# Side-chain changes in a minibinder against a Callosobruchus maculatus EndoU domain-containing protein

The binder covered a largely helical surface of the target, an EndoU domain-containing protein from Callosobruchus maculatus, together with a neighbouring strand and loops. Hydrophobic side chains lay there among lysines and arginines.

Target sequence: MTTACMHSQSPTHPRAVESPTILRSKVAGKIGKDPKEFKDLMRLIWFNMYSRGSGRIGSSGFEHVFLAELKNNQVSGLHNWLYFSEEEKKNNANYLGYMKKVDLGNKGSVLKYHFVFHNVDKPVGSMFIGTSPELEMALYTTCFVLRADKICPLKMNGNRFIIRTYTYRYRGKNMIGSAFPEI

Starting binder, 94 residues: MKKQYDLSDPEDREEYIDDLIESGALTDEELDELMQEVSLEVLEFLMDSLNEEEREIAREVMEKLRKGEMEALSAIAVVVIARFRRFFRGDDDQ

Structure prediction before any mutation:
Amino acid sequence: MTTACMHSQSPTHPRAVESPTILRSKVAGKIGKDPKEFKDLMRLIWFNMYSRGSGRIGSSGFEHVFLAELKNNQVSGLHNWLYFSEEEKKNNANYLGYMKKVDLGNKGSVLKYHFVFHNVDKPVGSMFIGTSPELEMALYTTCFVLRADKICPLKMNGNRFIIRTYTYRYRGKNMIGSAFPEI
Amino acid sequence: MKKQYDLSDPEDREEYIDDLIESGALTDEELDELMQEVSLEVLEFLMDSLNEEEREIAREVMEKLRKGEMEALSAIAVVVIARFRRFFRGDDDQ
Repeated sequence: MTTACMHSQSPTHPRAVESPTILRSKVAGKIGKDPKEFKDLMRLIWFNMYSRGSGRIGSSGFEHVFLAELKNNQVSGLHNWLYFSEEEKKNNANYLGYMKKVDLGNKGSVLKYHFVFHNVDKPVGSMFIGTSPELEMALYTTCFVLRADKICPLKMNGNRFIIRTYTYRYRGKNMIGSAFPEI
Repeated sequence: MKKQYDLSDPEDREEYIDDLIESGALTDEELDELMQEVSLEVLEFLMDSLNEEEREIAREVMEKLRKGEMEALSAIAVVVIARFRRFFRGDDDQ
């Protein structure tokens, strides 16, 4: 009699070899192989204008993520601390405290917080704090290319958080609809 | 998670990995190892598309990543920043 029952386990977790080959295919299809393709991709996913309803062009990934959008007495976007700080100086935004903070070391932090923007209450928002705009865009771009509409797990300064990116499809093109950290 | 995967099929392997990440089934250590492998594979794939300056940056971050001195997707982000800065400078090797 053999020891077959001792060795008849199904795989339950990925091992190193098989996952990366599949992700390589995704990267090749999305990032582009030369500087022009990369430039065209950045213009497409961040800066192409689109409509979020009614057919009127008025949004972009950059506007939503790094600035803010107001619609139907609700605030969306507003995930960049530099823009938020400028709006606070103008008395257009008011920070009302945080619920959670994750320390990213010398790179900054991630904050889960409550605010008011142009008199519209946002009970829970999230934002990188103290991070450079280049780092924020690079992290969001990486997560969108590799894991759009899925959890993008990150670890910085030994601390875990995720980034969520969402696709907005407009006229046959996939662009960033939203991007933000989550803790 | 799906109940069945054919792990010899690349599309099922990708779906299985995605489902593991989304479900939270991986331990922290398993997730770190997976993300390190993913990041190294992506960086190696990108290497041919980078200019000399960017390739030096990529080699440095890959070395740090292999040594555990740099965090996985952060290493990719560093290379993306370098490409992004060239994009905004308008400096393409025409």

All structures and binding effects were predicted by computation, and none was measured. Each candidate was made from the current lead, initially the starting binder, and compared with it.

## 1. Candidate R83M

Arg83, in the binder's fourth helix, rested against target Phe38. With R83M, predicted affinity was far higher, and this candidate became the current lead. Met83 kept the Phe38 contact, while binder Arg85 gained a salt bridge to target Glu134. Removing a positive charge near target Lys33 may have relieved repulsion.

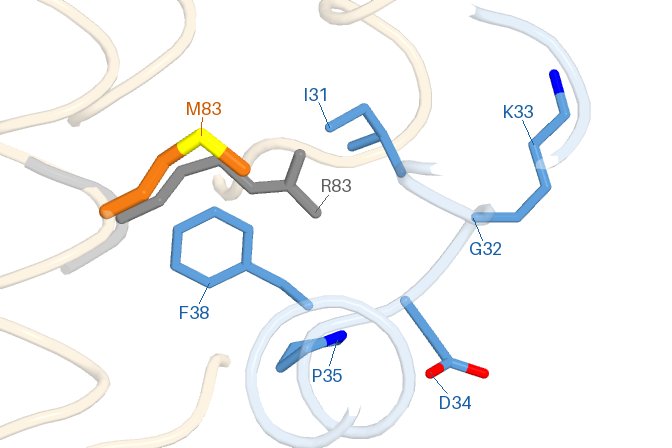
R83M near target Lys33, Pro35 and Phe38, with the old side chain gray, the new one orange and target residues blue. Only one of the repeated predictions is pictured each time, with dashes for its possible hydrogen bonds; the text counts only contacts that most of the models share.

## 2. Candidate D28Y

Asp28, in the binder's second helix, formed a salt bridge with target Arg160. The binder bearing D28Y was predicted to engage the target far less tightly, and the change was dropped. No reliable binding arrangement emerged. A bulky, neutral ring presumably could not replace the charge pairing.

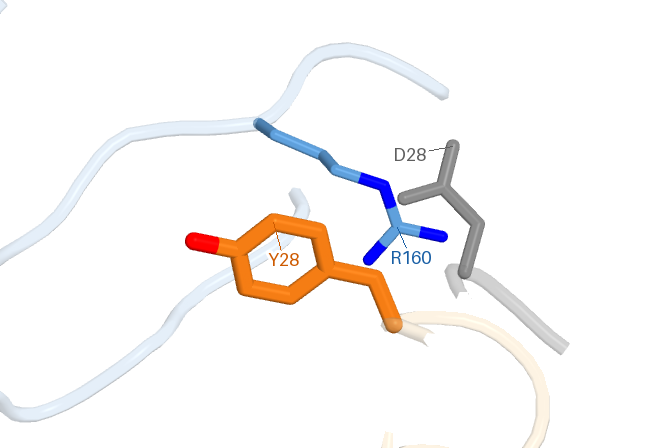
D28Y beside target Arg160, with the variant laid onto the earlier design's pose.

## 3. Candidate E22Q, E71D

Binder Glu22, in the first helix, paired with target Arg147, touched Lys150 and hydrogen-bonded to the Ile151 backbone. Binder Glu71, in a loop, met target Lys155, Met156 and the backbone of Asn157 and Gly158. Together, E22Q and E71D made predicted binding far worse, and the pair was discarded. Gln22 retained only target Ile151, and Asp71 only Lys155. Losing Arg147 may have contributed, but neither change was isolated.

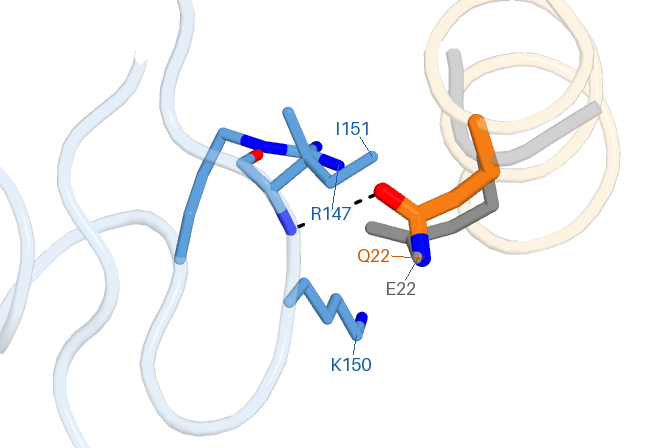
E22Q near target Arg147, Lys150 and Ile151.

## 4. Candidate L73I, F87A

In the binder's fourth helix, Leu73 touched target Leu154, and Phe87 lay against Lys39 and Met42. Predicted affinity with L73I and F87A was higher, and both were carried forward. Ile73 added target Thr142 and Cys152, while Ala87 met Pro35 and Lys39. Binder Asp91 also gained a salt bridge to Lys39. A closer fit of the branched isoleucine, or room freed by the ring's removal, could have been responsible.

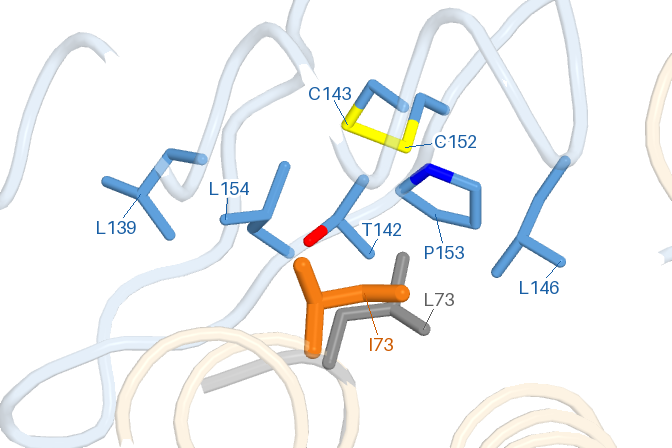
L73I among target Thr142, Cys152 and Leu154.

## 5. Candidate E14L, E22W

In the binder's first helix, Glu14 hydrogen-bonded to target Ser25 and paired with Lys26, while Glu22 held Arg147, Lys150 and Ile151. The binder bearing E14L and E22W engaged the target far less tightly in the prediction and was set aside. Leu14 touched target Ile22 and Lys26, and Trp22 only Ile151. Hydrophobic contact apparently compensated poorly for the lost polar bonds at this basic patch.

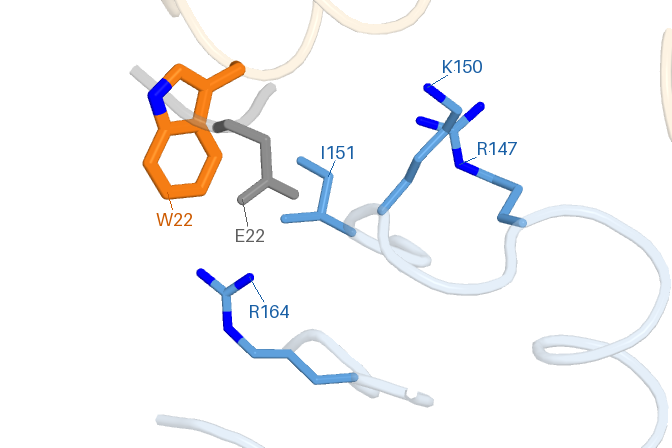
E22W near target Arg147, Lys150 and Ile151.

## 6. Candidate E41D

Glu41, in the binder's second helix, lay against target Ile22 and Leu23. E41D left predicted binding about the same, so the current lead stood. The shorter Asp41 touched target Pro20 instead, suggesting that the exact reach of this acid mattered little.

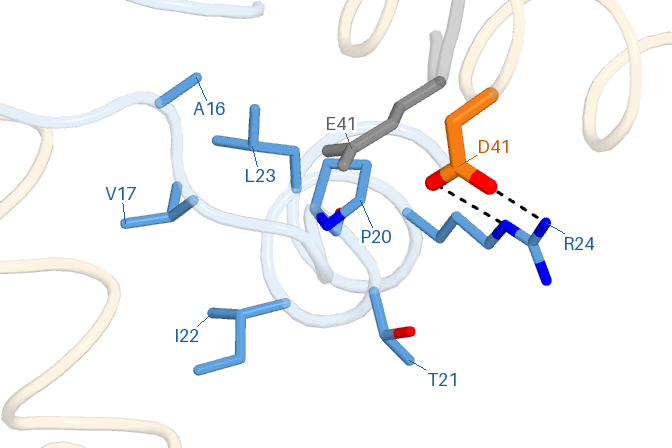
E41D near target Pro20, Ile22 and Leu23.

## 7. Candidate E71D, F84M

The binder's loop residue Glu71 touched target Lys155 and Met156, and Phe84, in its fourth helix, met Phe38, Met42 and Met137. With E71D and F84M, computed affinity was higher, and both entered the current lead. Asp71 contacted target Leu154 and hydrogen-bonded to the Lys155 backbone. Met84 kept the ring's partners and added Ala138. Flexible methionine may have fitted this hydrophobic hollow better, although its contribution was not separated from that of Asp71.

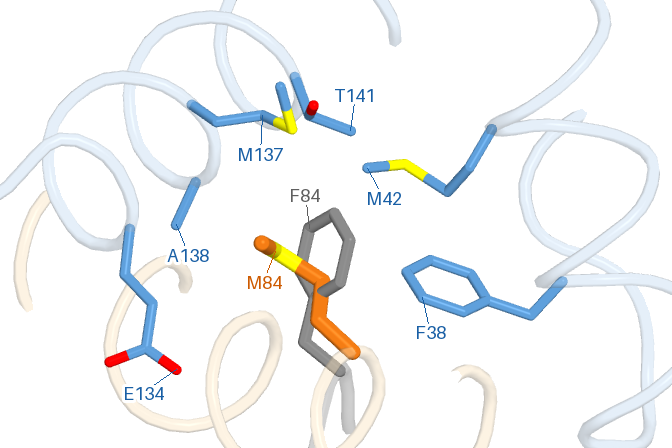
F84M among target Phe38, Met42, Met137 and Ala138.

## 8. Candidate L34V, F45G

In the binder's second helix, Leu34 had no consistent partner, and Phe45 covered target Val27 and Ala28. The binder bearing L34V and F45G was expected to bind about as tightly as the current lead and was not retained. Val34 reached target Val17, while Gly45 only grazed Arg24 and Ala28. The ring seemed dispensable, unless new contacts offset its loss.

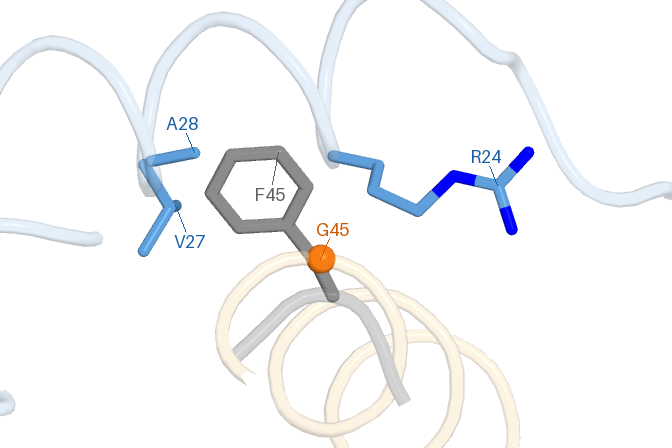
F45G beside target Arg24, Val27 and Ala28.

## 9. Candidate R13E

Arg13, in the binder's first helix, hydrogen-bonded to target Thr21 and the Ser19 backbone. R13E made no clear difference to predicted binding and was not adopted. Glu13 touched target Ala16 instead. Tolerance of the charge reversal suggested that those hydrogen bonds contributed little.

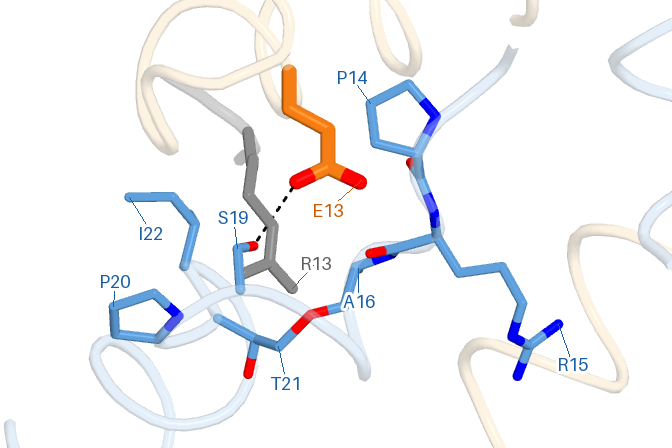
R13E near target Ala16, Ser19 and Thr21.

## 10. Candidate M83N

Met83, in the binder's fourth helix, leaned on target Phe38. Predicted affinity with M83N was similar, and methionine stayed. Asn83 also touched Phe38. Because a small polar residue served about as well, the earlier gain probably came from removing arginine more than from adding hydrophobic surface.

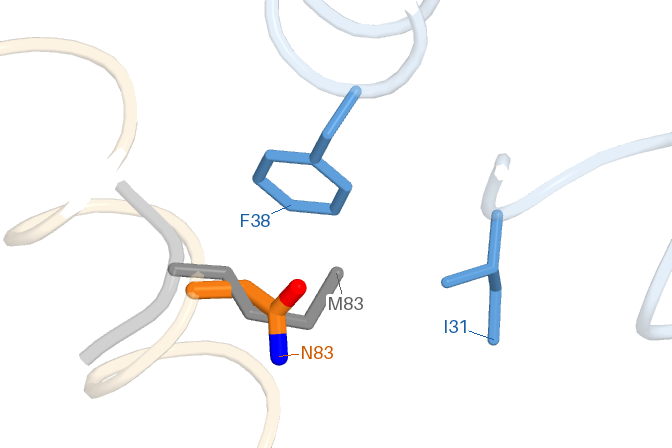
M83N near target Ile31 and Phe38.

## 11. Candidate M35P, S74V

Binder Met35, in the second helix, touched target Pro153, while Ser74, in the fourth, skimmed Leu139, Leu154 and Met156. The binder bearing M35P and S74V was modelled as engaging the target less tightly, and neither change was kept. Val74 met target Met156, but Pro35 had no lasting partner. The binder shifted, and its Asp18 lost salt bridges to target Arg147 and Lys150. Proline may have distorted the helix, though it was not tested alone.

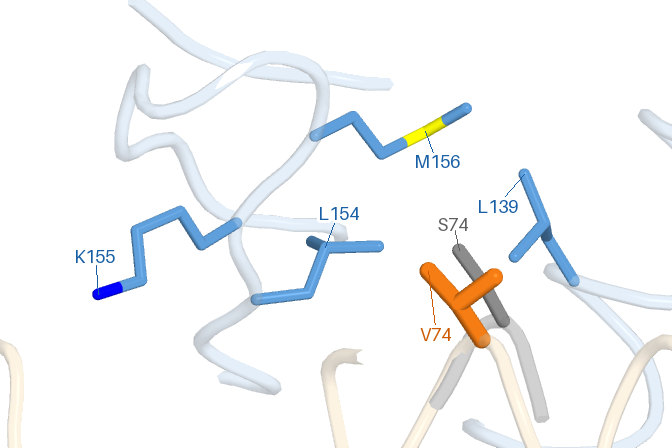
S74V near target Leu139, Leu154 and Met156.

## 12. Candidate K2E, R13I

Lys2, in the binder's opening loop, made no regular contact, and Arg13 hydrogen-bonded to target Ser19 and Thr21. K2E and R13I left predicted binding essentially unchanged, and the current lead remained. Glu2 brushed target His7, and Ile13 rested on Ser19. Position 13 again appeared permissive.

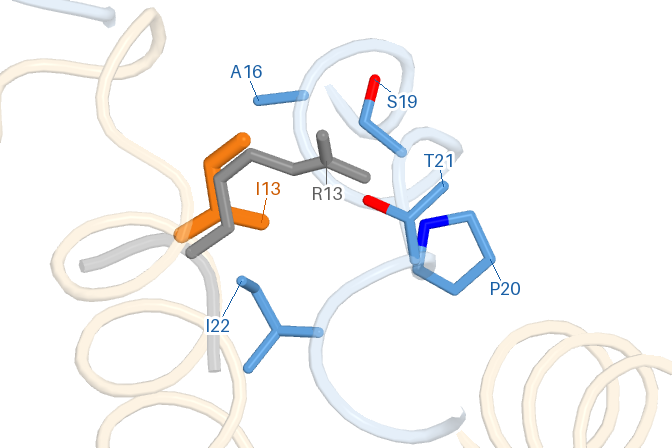
R13I near target Ser19 and Thr21.

## 13. Candidate E41K

Glu41, in the binder's second helix, contacted target Leu23. With E41K, predicted affinity was lower, and the change was rejected. The binder moved, placing Lys41 against target Ile31 and Phe38, and binder Phe45 lost target Ala28. Since aspartate had been tolerated, the positive charge may have suited this basic surface poorly.

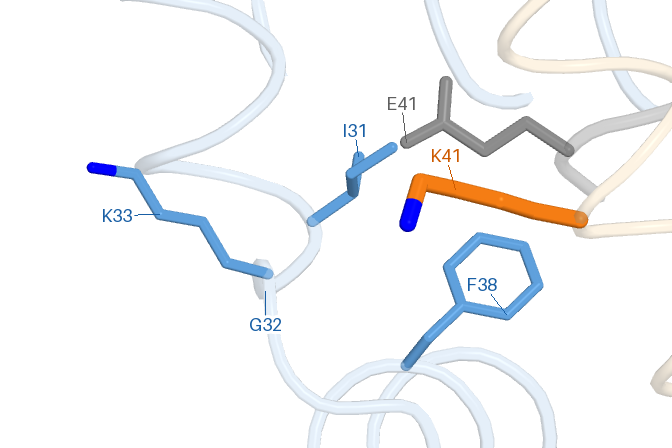
E41K near target Ile31 and Phe38, with the old binder laid onto the new pose.

## 14. Candidate E22Q, L34V

Binder Glu22 engaged target Arg147, Lys150 and Ile151, whereas binder Leu34 lacked a stable partner. The binder bearing E22Q and L34V was predicted to bind about as tightly as the current lead and was not taken forward. Val34 found no steady partner either. Unlike in candidate 3, Gln22 kept all of the glutamate's partners, hydrogen-bonding to Arg147. A polar link to this arginine may therefore have sufficed without a charge.

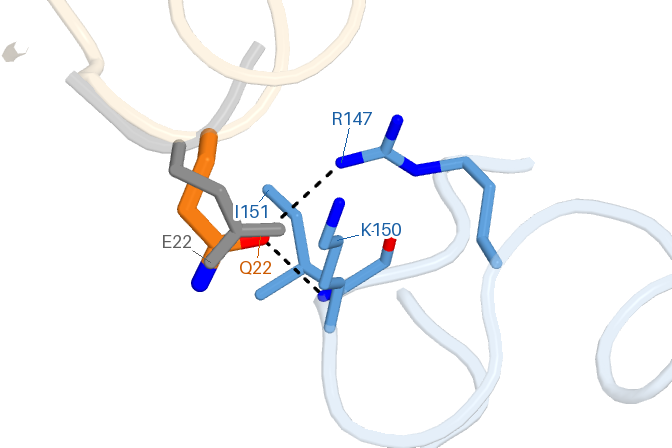
E22Q beside target Arg147, Lys150 and Ile151.

## 15. Candidate V38D, F45D

In the binder's second helix, Val38 touched target Leu23, and Phe45 covered Val27 and Ala28. V38D and F45D made little difference to computed binding and were not kept. The binder shifted, with Asp38 hydrogen-bonding to the backbone of target Ile22 and Leu23, and Asp45 to that of Val27 and Ala28. These bonds may have offset lost hydrophobic contacts, including that of binder Leu46 with target Ile31.

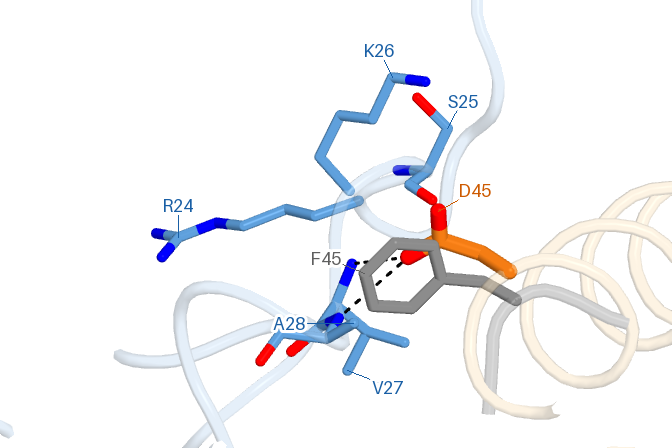
F45D near target Lys26, Val27 and Ala28.

## What the predictions favored

The best design was candidate 7, carrying E71D, L73I, R83M, F84M and F87A. Its interface was modelled confidently, and its predicted binding was far better than that of the starting binder.

Final sequence: MKKQYDLSDPEDREEYIDDLIESGALTDEELDELMQEVSLEVLEFLMDSLNEEEREIAREVMEKLRKGEMDAISAIAVVVIAMMRRAFRGDDDQ

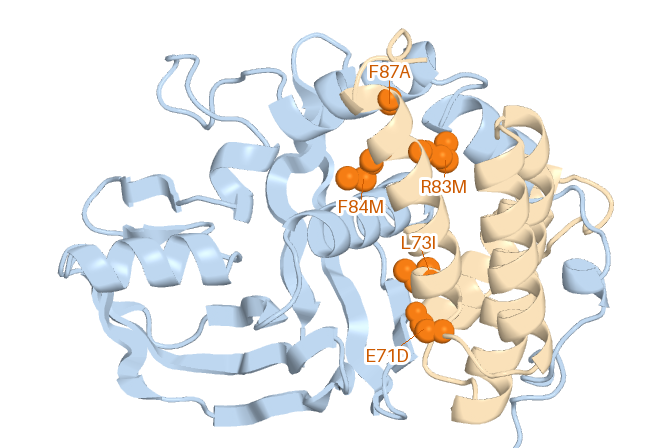
The final complex, with the target pale blue, the binder pale orange and side chains differing from the start as orange spheres.

The retained changes all lay in or just before the binder's fourth helix. There the predictions favored a neutral residue at 83 against target Phe38. They also favored Ile73 against target Thr142, Cys152 and Leu154 together with a small Ala87, and Met84 among target Phe38, Met42 and Met137 together with Asp71 at the Lys155 backbone. Each of these pairs was supported only jointly.

Along the target's basic edge, the predictions favored an acid at binder position 28 for Arg160, and an acid or amide at 22 that reached Arg147. Binder Asp18 and Asp32 supplied further salt bridges but were never varied. Positions 13, 34, 38 and 45 appeared tolerant, mostly in paired changes.

The predictions argued against positive charge at binder positions 41 and 83 and tyrosine at 28. With less certainty, they also disfavored replacing both Glu14 and Glu22 with hydrophobic residues, and placing proline at 35 within the second helix.